Engineer: The target is a bacterial thioesterase: MSNSLNIETHKTINHNLCGTPKKISAGESLIEMKTTKDMAVDNKGLVHGGFIFGLADHAAMLAVNHPFVVLSGSSCRFLKPAMPGQLLIAEGKIIDEDGRKKTARVTVRRENEIIFTGDFTCVVLENHVLSPVQQSS

The starting minibinder is: DEENDEGLSFFERYMKARKKFKKFIGDKNADPDILALEDKNGNVEFVLEYPSKDGKYYYGVAKYNAKTKKTSYKFFKEPKQ

Co-folded model of the target and the binder:
């Protein structure tokens, strides 16, 4: 099903840990993730914020959806806790563009409740960040 | 059957389609697979499926028309295989 989406980045990301793309369109994304016990930090069932962030970053990257996008920085807030077995929906939207720099705003919801919000500063490089630098003499 | 979705966000339309499909399945714990395909005019096709453990295969489509702001639904149930 998600193979019908035009995914240009993060093609081998672990969907169980960072969510599954369900929409990609001009500057927008929607990613689904069902939380699991493997994400909990204790026996009370608190999901580690890193998984919420990973889901949100995935949505930001797919809102930009470019092969050479990288995350430069973010400013975010964790508004409410999550527990295992919950369906989380991340929506990413480009809200600003300045040359190669794009800012994506992500909202993560559980049902109609916002549990996370963040602005992700993304940069579109000329080459993959791990590619060797090419220099002609 | 069309429903007026004027004033609903994409998120609200996505969750509405998901909820309607779960109601058609008859299991509120169902976890259907849903994909949203948007064209350049803002029309959205939600493609839905759920291969149930009880030997049934559920599938469907919800089509949102950006001009009319209406969504039509077609859901189906078939035996697996």
């Amino acid at each position: 099903m998600s193979n019908s989406l035009n995914i240009e980045t993060h093609k081998t990301i672990n969907h169980n840990l960072c969510g599954t793309p369900k929409k990609i369109s001009a500057g927008e994304s929607l990613i689904e993730m069902k939380t699991t016990k493997d994400m909990a930090v204790d026996n009370k069932g608190l999901v580690h914020g890193g998984f919420i962030f990973g889901l949100a970053d995935h949505a930001a990257m797919l809102a930009v959806n470019h092969p050479f996008v990288v995350l430069s920085g973010s400013s975010c807030r964790f508004l409410k806790p999550a527990m295992p077995g919950q369906l989380l929906i991340a929506e990413g939207k480009i809200i600003d563009e300045d040359g190669r720099k794009k800012t994506a705003r992500v909202t993560v919801r559980r049902e109609n409740e916002i549990i996370f919000t963040g602005d992700f500063t993304c940069v579109v490089l000329e080459n993959h960040v791990l590619s060797p630098v090419q220099q002609s003499s | 059957d069309e429903e007026n979705d004027e004033g609903l966000s994409f998120f609200e339309r996505y969750m509405k389609a998901r909820k309607k499909f779960k109601k058609f399945i008859g299991d509120k714990n169902a976890d259907p697979d849903i994909l949203a395909l948007e064209d350049k005019n803002g029309n959205v096709e939600f493609v839905l499926e759920y291969p149930s453990k009880d030997g049934k295969y559920y599938y469907g489509v919800a089509k949102y028309n950006a001009k009319t702001k209406k969504t039509s639904y077609k859901f189906f149930k078939e035996p697996k295989q």

Analyst: All structures and binding effects here are computed, not measured.

Engineer: What happens on changing the binder's tyrosine 14 to leucine and aspartate 33 to isoleucine?

Analyst: The pair is expected to hurt badly. Tyr14, in helix 1, lies against target Lys22 and Leu30 and hydrogen-bonds to Glu32. Asp33, in strand 2, forms a salt bridge with that lysine. Hydrocarbon side chains can supply neither polar link, and no reliable complex emerges.

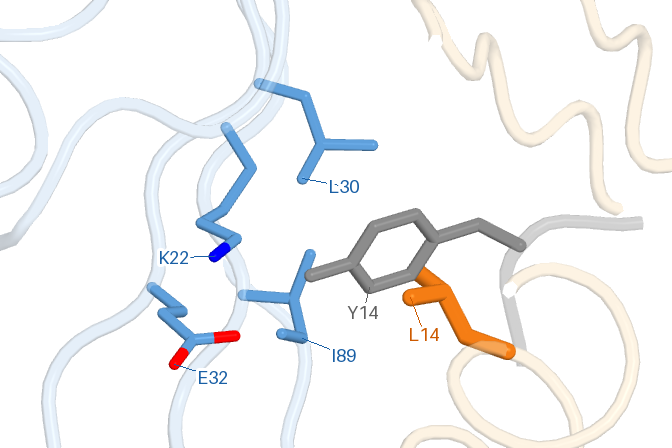
Tyrosine 14 to leucine, with the old side chain gray, the new one orange, and target Lys22, Leu30, Glu32 and Ile89 blue. The close-ups each come from a single predicted structure, whose polar contacts are dashed; the discussion ignores those that don't recur across predictions.

Engineer: How about isoleucine 34 to aspartate and glutamate 38 to tyrosine, both in strand 2?

Analyst: That variant is a far poorer predicted binder, with no dependable placement. Ile34 only grazes the target, whereas Glu38 pairs with target Lys23 and hydrogen-bonds to Ser25. Removing the charge at 38 or adding one at 34 could be responsible.

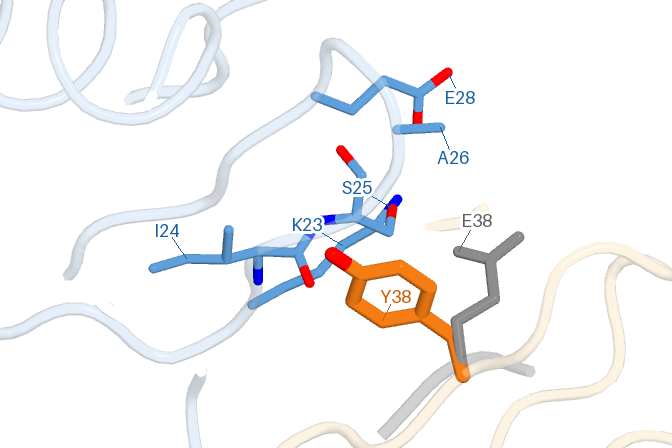
Glutamate 38 to tyrosine, overlaid on the earlier pose beside target Lys23, Ser25 and Glu28.

Engineer: And phenylalanine 11 to glycine with leucine 37 to serine?

Analyst: The predicted effect is strongly negative, and the binding mode becomes uncertain. Glycine removes a ring that covers target Ile89, Glu91, Arg109 and Glu111, and may loosen helix 1. In strand 2, serine replaces a hydrophobic side chain that brushes target Ser4 and Leu5.

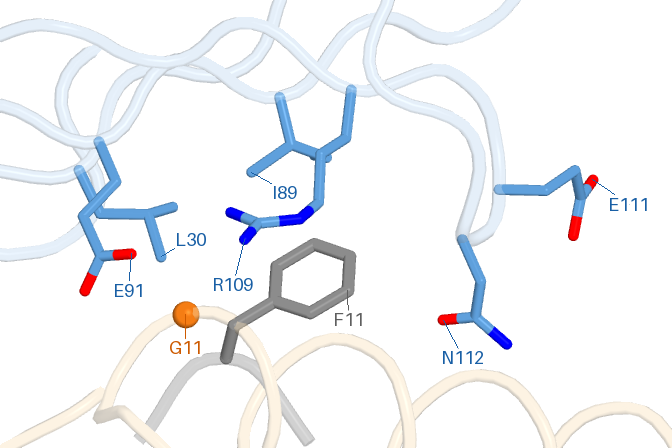
Phenylalanine 11 to glycine, near target Ile89, Glu91, Arg109 and Glu111.

Engineer: What about aspartate 33 to phenylalanine and valine 47 to alanine?

Analyst: Together they are predicted to be very harmful, leaving no convincing complex. Phenylalanine cannot replace the salt bridge to target Lys22, and alanine shortens a strand 3 side chain resting on target Met1. Either loss may matter.

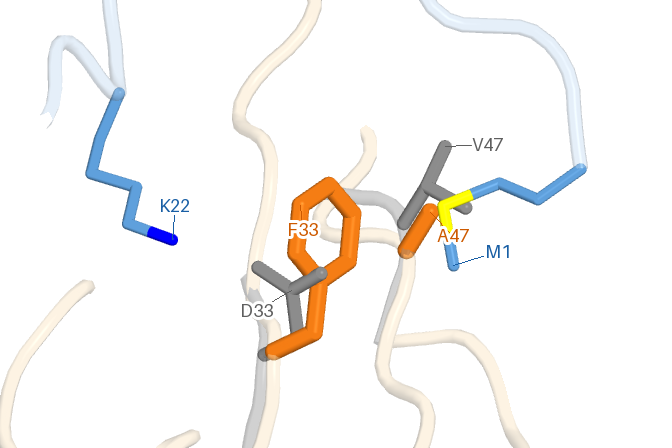
Aspartate 33 to phenylalanine and valine 47 to alanine, with target Met1 and Lys22.

Engineer: Suppose we change leucine 35 to phenylalanine and glutamate 38 to leucine?

Analyst: This is expected to hurt greatly, so the starting sequence remains the working design. Leu35, in strand 2, nestles among target Met1, Leu5 and Lys22, where a rigid ring may fit poorly. Leucine at 38 cannot pair with the charge of target Lys23. The variant cannot be placed reliably.

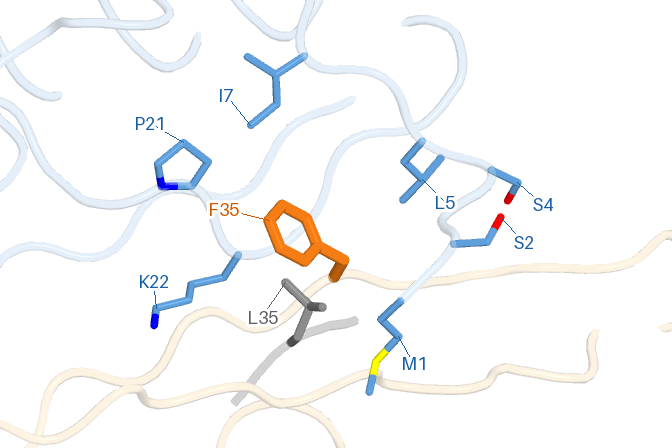
Leucine 35 to phenylalanine, among target Met1, Leu5, Pro21 and Lys22.

Engineer: What do phenylalanine 11 to tyrosine and isoleucine 34 to methionine do?

Analyst: They give a better predicted binder, and both enter the working design. Tyr11 keeps the ring against target Ile89, Glu91 and Arg109 and adds a hydrogen bond to the backbone of Glu111. Met34 gains a backbone hydrogen bond to target Lys22. Tyrosine plausibly suits a hydrophobic patch with a polar rim, but neither substitution is tested alone.

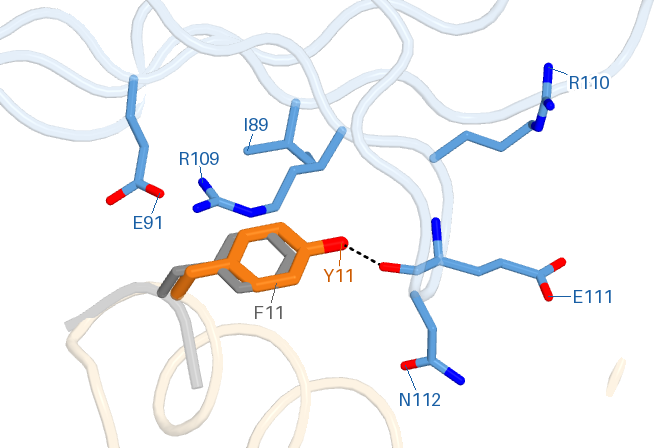
Phenylalanine 11 to tyrosine, beside target Ile89, Glu91, Arg109 and Glu111.

Engineer: From there, how do methionine 34 to leucine and leucine 35 to methionine fare?

Analyst: Their predicted effect is negative. Leu34 preserves the backbone bond to target Lys22. Met35 still touches target Met1 and Leu5, but trades Lys22 for Asn3 and Ser4. Branched leucine at 35 may bridge the target's N-terminal loop and strand better than flexible methionine.

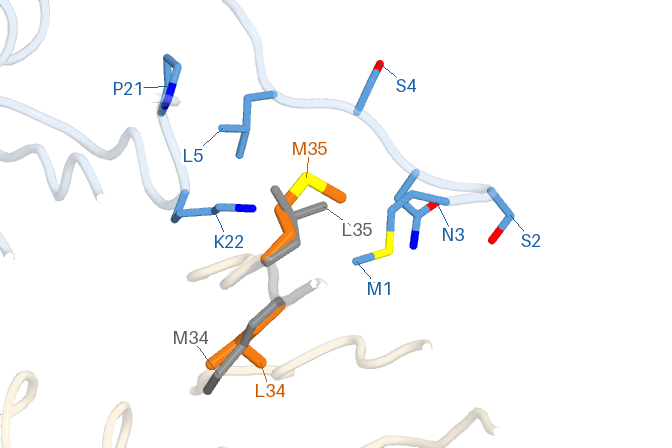
Leucine 35 to methionine and methionine 34 to leucine, with target Met1 through Leu5 and Lys22.

Engineer: What about phenylalanine 10 to leucine with alanine 36 to glutamate?

Analyst: That is a much poorer predicted binder, without a trustworthy arrangement on the target. Phe10, in helix 1, leans on target Lys23 and Leu30. Ala36, in strand 2, bonds backbone to backbone with target Lys22 and sits against Lys23. Leucine offers less surface than the ring, and glutamate may crowd the closely paired strands.

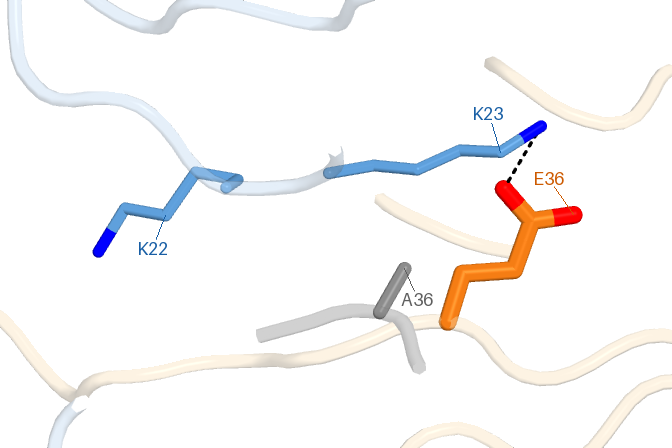
Alanine 36 to glutamate, next to target Lys22 and Lys23.

Engineer: And methionine 15 to tryptophan with leucine 35 to methionine?

Analyst: The combination is predicted to be severely harmful, and no clear binding mode remains. Met15, in helix 1, only skims target Leu87 and Ile89, but that need not mean there is room for tryptophan. Met35 also appears in the earlier, milder setback, so the bulky ring may add a penalty.

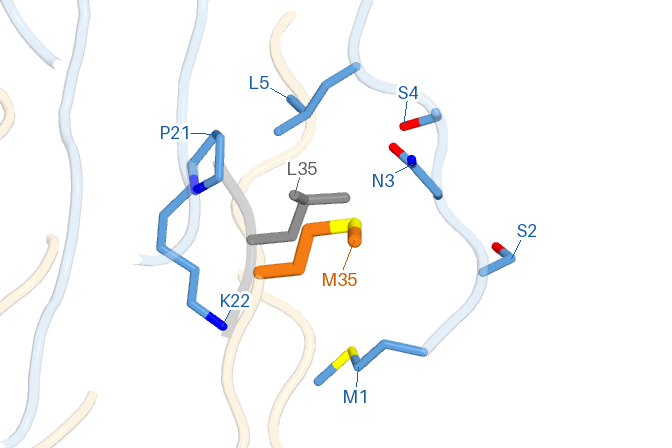
Leucine 35 to methionine, near target Met1, Asn3, Ser4, Leu5 and Lys22.

Engineer: How does alanine 36 to serine work with valine 47 to phenylalanine?

Analyst: It is expected to hurt a great deal. Ser36 keeps the backbone pairing with target Lys22 and adds a hydrogen bond there, while Phe47 still meets target Met1. Nearby, binder Leu35 and Leu37 reach target Asn3, but Leu35 leaves target Lys22, and binder Asp33 and Glu49 lose target Met1. The disturbed packing may outweigh the extra bond.

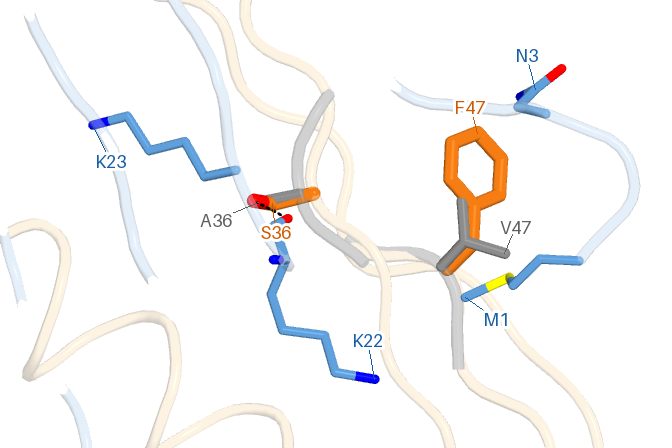
Alanine 36 to serine and valine 47 to phenylalanine, with target Met1, Asn3, Lys22 and Lys23.

Engineer: What follows from alanine 17 to valine and leucine 37 to phenylalanine?

Analyst: The predicted effect is positive, and the working design takes both. Phe37 lies against target Asn3, Ser4 and Leu5, a loop that leucine hardly reaches. Binder Tyr11, Tyr14 and Glu38 gain packing too, although Met34 loses its backbone bond. The larger ring is a plausible cause, but Val17, in helix 1, could contribute despite having no lasting target contact.

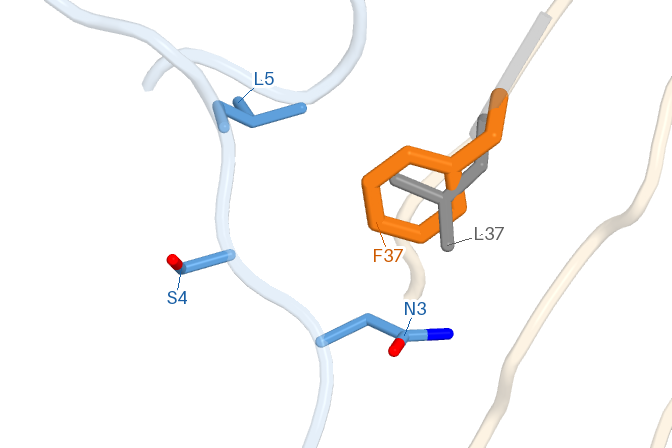
Leucine 37 to phenylalanine, beside target Asn3, Ser4 and Leu5.

Engineer: What about aspartate 31 to threonine and valine 47 to glutamate?

Analyst: These are expected to help, and both join the working design. Glu47 keeps contact with target Met1 and hydrogen-bonds to the backbones of Ser2 and Asn3 and to the Asn3 side chain. A carboxylate suits such exposed amide groups. Thr31, in a binder loop, only grazes target Lys34, but removing the charge near target Glu32 may ease repulsion.

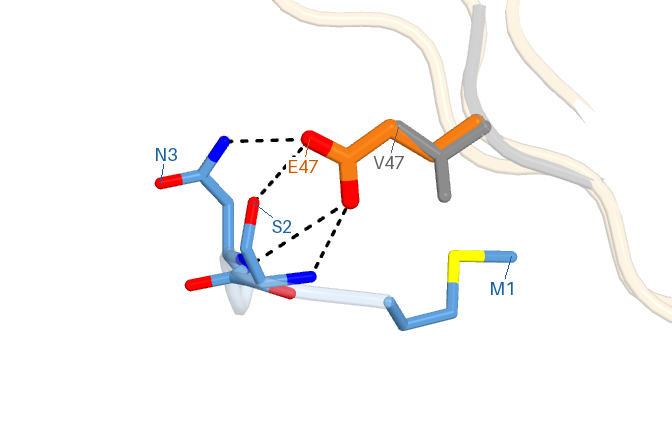
Valine 47 to glutamate, with target Met1, Ser2 and Asn3.

Engineer: And aspartate 33 to asparagine with proline 51 to alanine?

Analyst: They are predicted to be harmless but bring no gain, so the working design stays. Asn33 replaces the salt bridge to target Lys22 with a hydrogen bond, suggesting that a neutral polar partner suffices. Neither residue at 51, in strand 3, consistently touches the target.

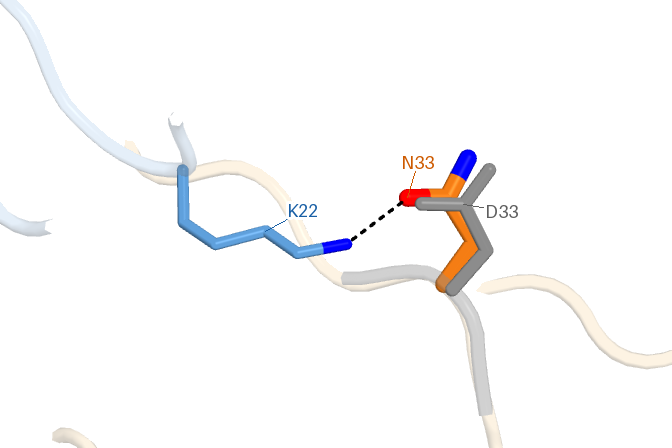
Aspartate 33 to asparagine, beside target Lys22.

Engineer: What if aspartate 33 to asparagine comes with lysine 77 to alanine?

Analyst: The predicted effect is about neutral, and neither is kept. Asn33 again hydrogen-bonds to target Lys22, here also touching Met1. Position 77, in strand 5, has no persistent target contact before or after.

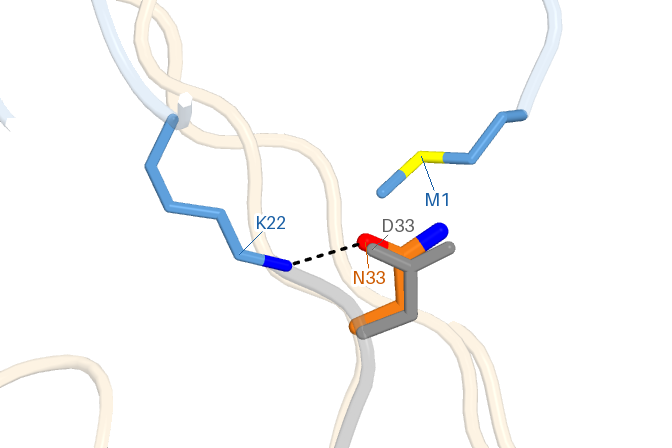
Aspartate 33 to asparagine, with target Met1 and Lys22.

Engineer: How about tyrosine 14 to phenylalanine and leucine 35 to arginine?

Analyst: This variant is a far poorer predicted binder. Phe14 stays on target Lys22 and Leu30 and reaches Ile89, but lacks the hydroxyl that bonds to Glu32. Arg35 makes only glancing contacts, perhaps because its charge is unwelcome beside target Lys22. Binder Arg18 also leaves target Leu87, and binder Glu47 loses its bonds to the target backbone.

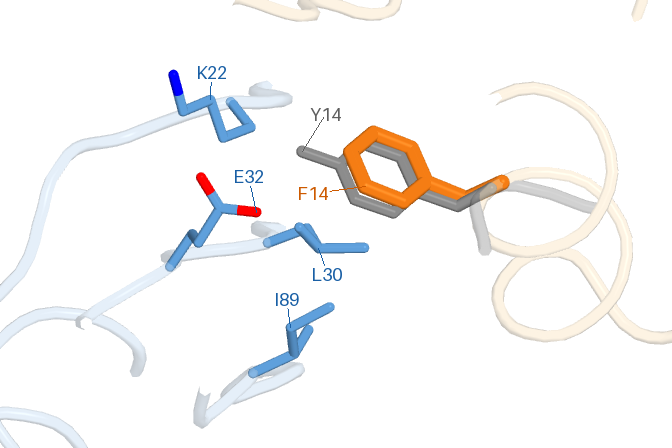
Tyrosine 14 to phenylalanine, among target Lys22, Leu30, Glu32 and Ile89.

Engineer: What comes of arginine 18 to asparagine and glutamate 49 to leucine?

Analyst: They are predicted to be highly harmful. In the working design, Arg18 reaches from helix 1 to form a salt bridge with target Glu32 and rest on Leu87, while Glu49, in strand 3, touches target Met1. Neither replacement holds a target contact, asparagine probably being too short. Binder Tyr14 also loses packing against target Glu32, and binder Tyr11 shifts its hydrogen bond from target Glu111 to Asn112.

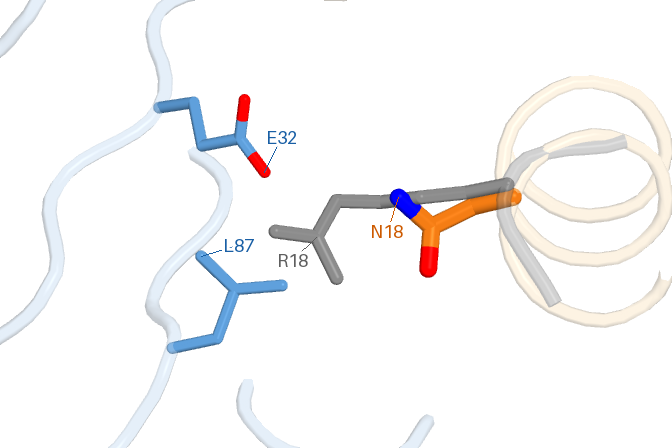
Arginine 18 to asparagine, near target Glu32 and Leu87.

Engineer: Which design comes out best overall?

Analyst: The working design with Tyr11, Val17, Thr31, Met34, Phe37 and Glu47 is a far better predicted binder than the start, with a confidently modelled interface. Its sequence is: DEENDEGLSFYERYMKVRKKFKKFIGDKNATPDMLAFEDKNGNVEFELEYPSKDGKYYYGVAKYNAKTKKTSYKFFKEPKQ

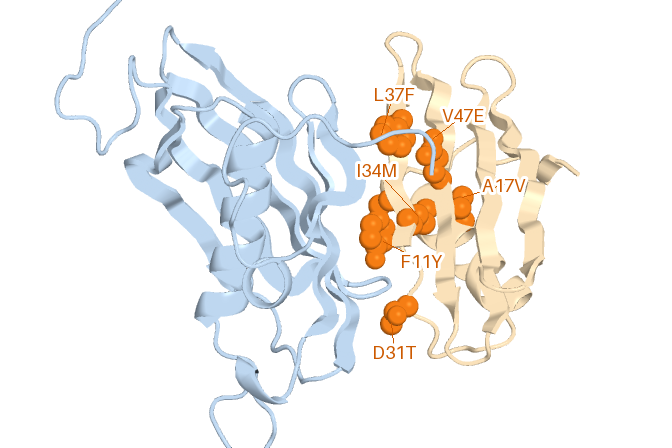
The whole final complex, with the target pale blue, the binder pale orange and the side chains that differ from the start as orange spheres.

Engineer: So what does this target want from a binder?

Analyst: On helix 1, the predictions favor aromatic rings at 10, 11 and 14 over the patch around target Leu30 and Ile89. Tyrosines at 11 and 14 bond to its polar rim, and a long, positive Arg18 reaches target Glu32.

On strand 2, they favor aspartate or asparagine at 33 for target Lys22, a small Ala36 where the backbones pair, and Glu38 for target Lys23. The target's N-terminal loop is best met by hydrophobic Leu35 and Phe37 and a hydrogen-bond acceptor such as Glu47, with Glu49 alongside.

They disfavor hydrophobic replacements at 33, 38 or 49, stripping the helix of its rings, shortening Arg18, enlarging Ala36, and phenylalanine, methionine or arginine at 35. Since the substitutions all come in pairs, each preference at a single position remains an inference.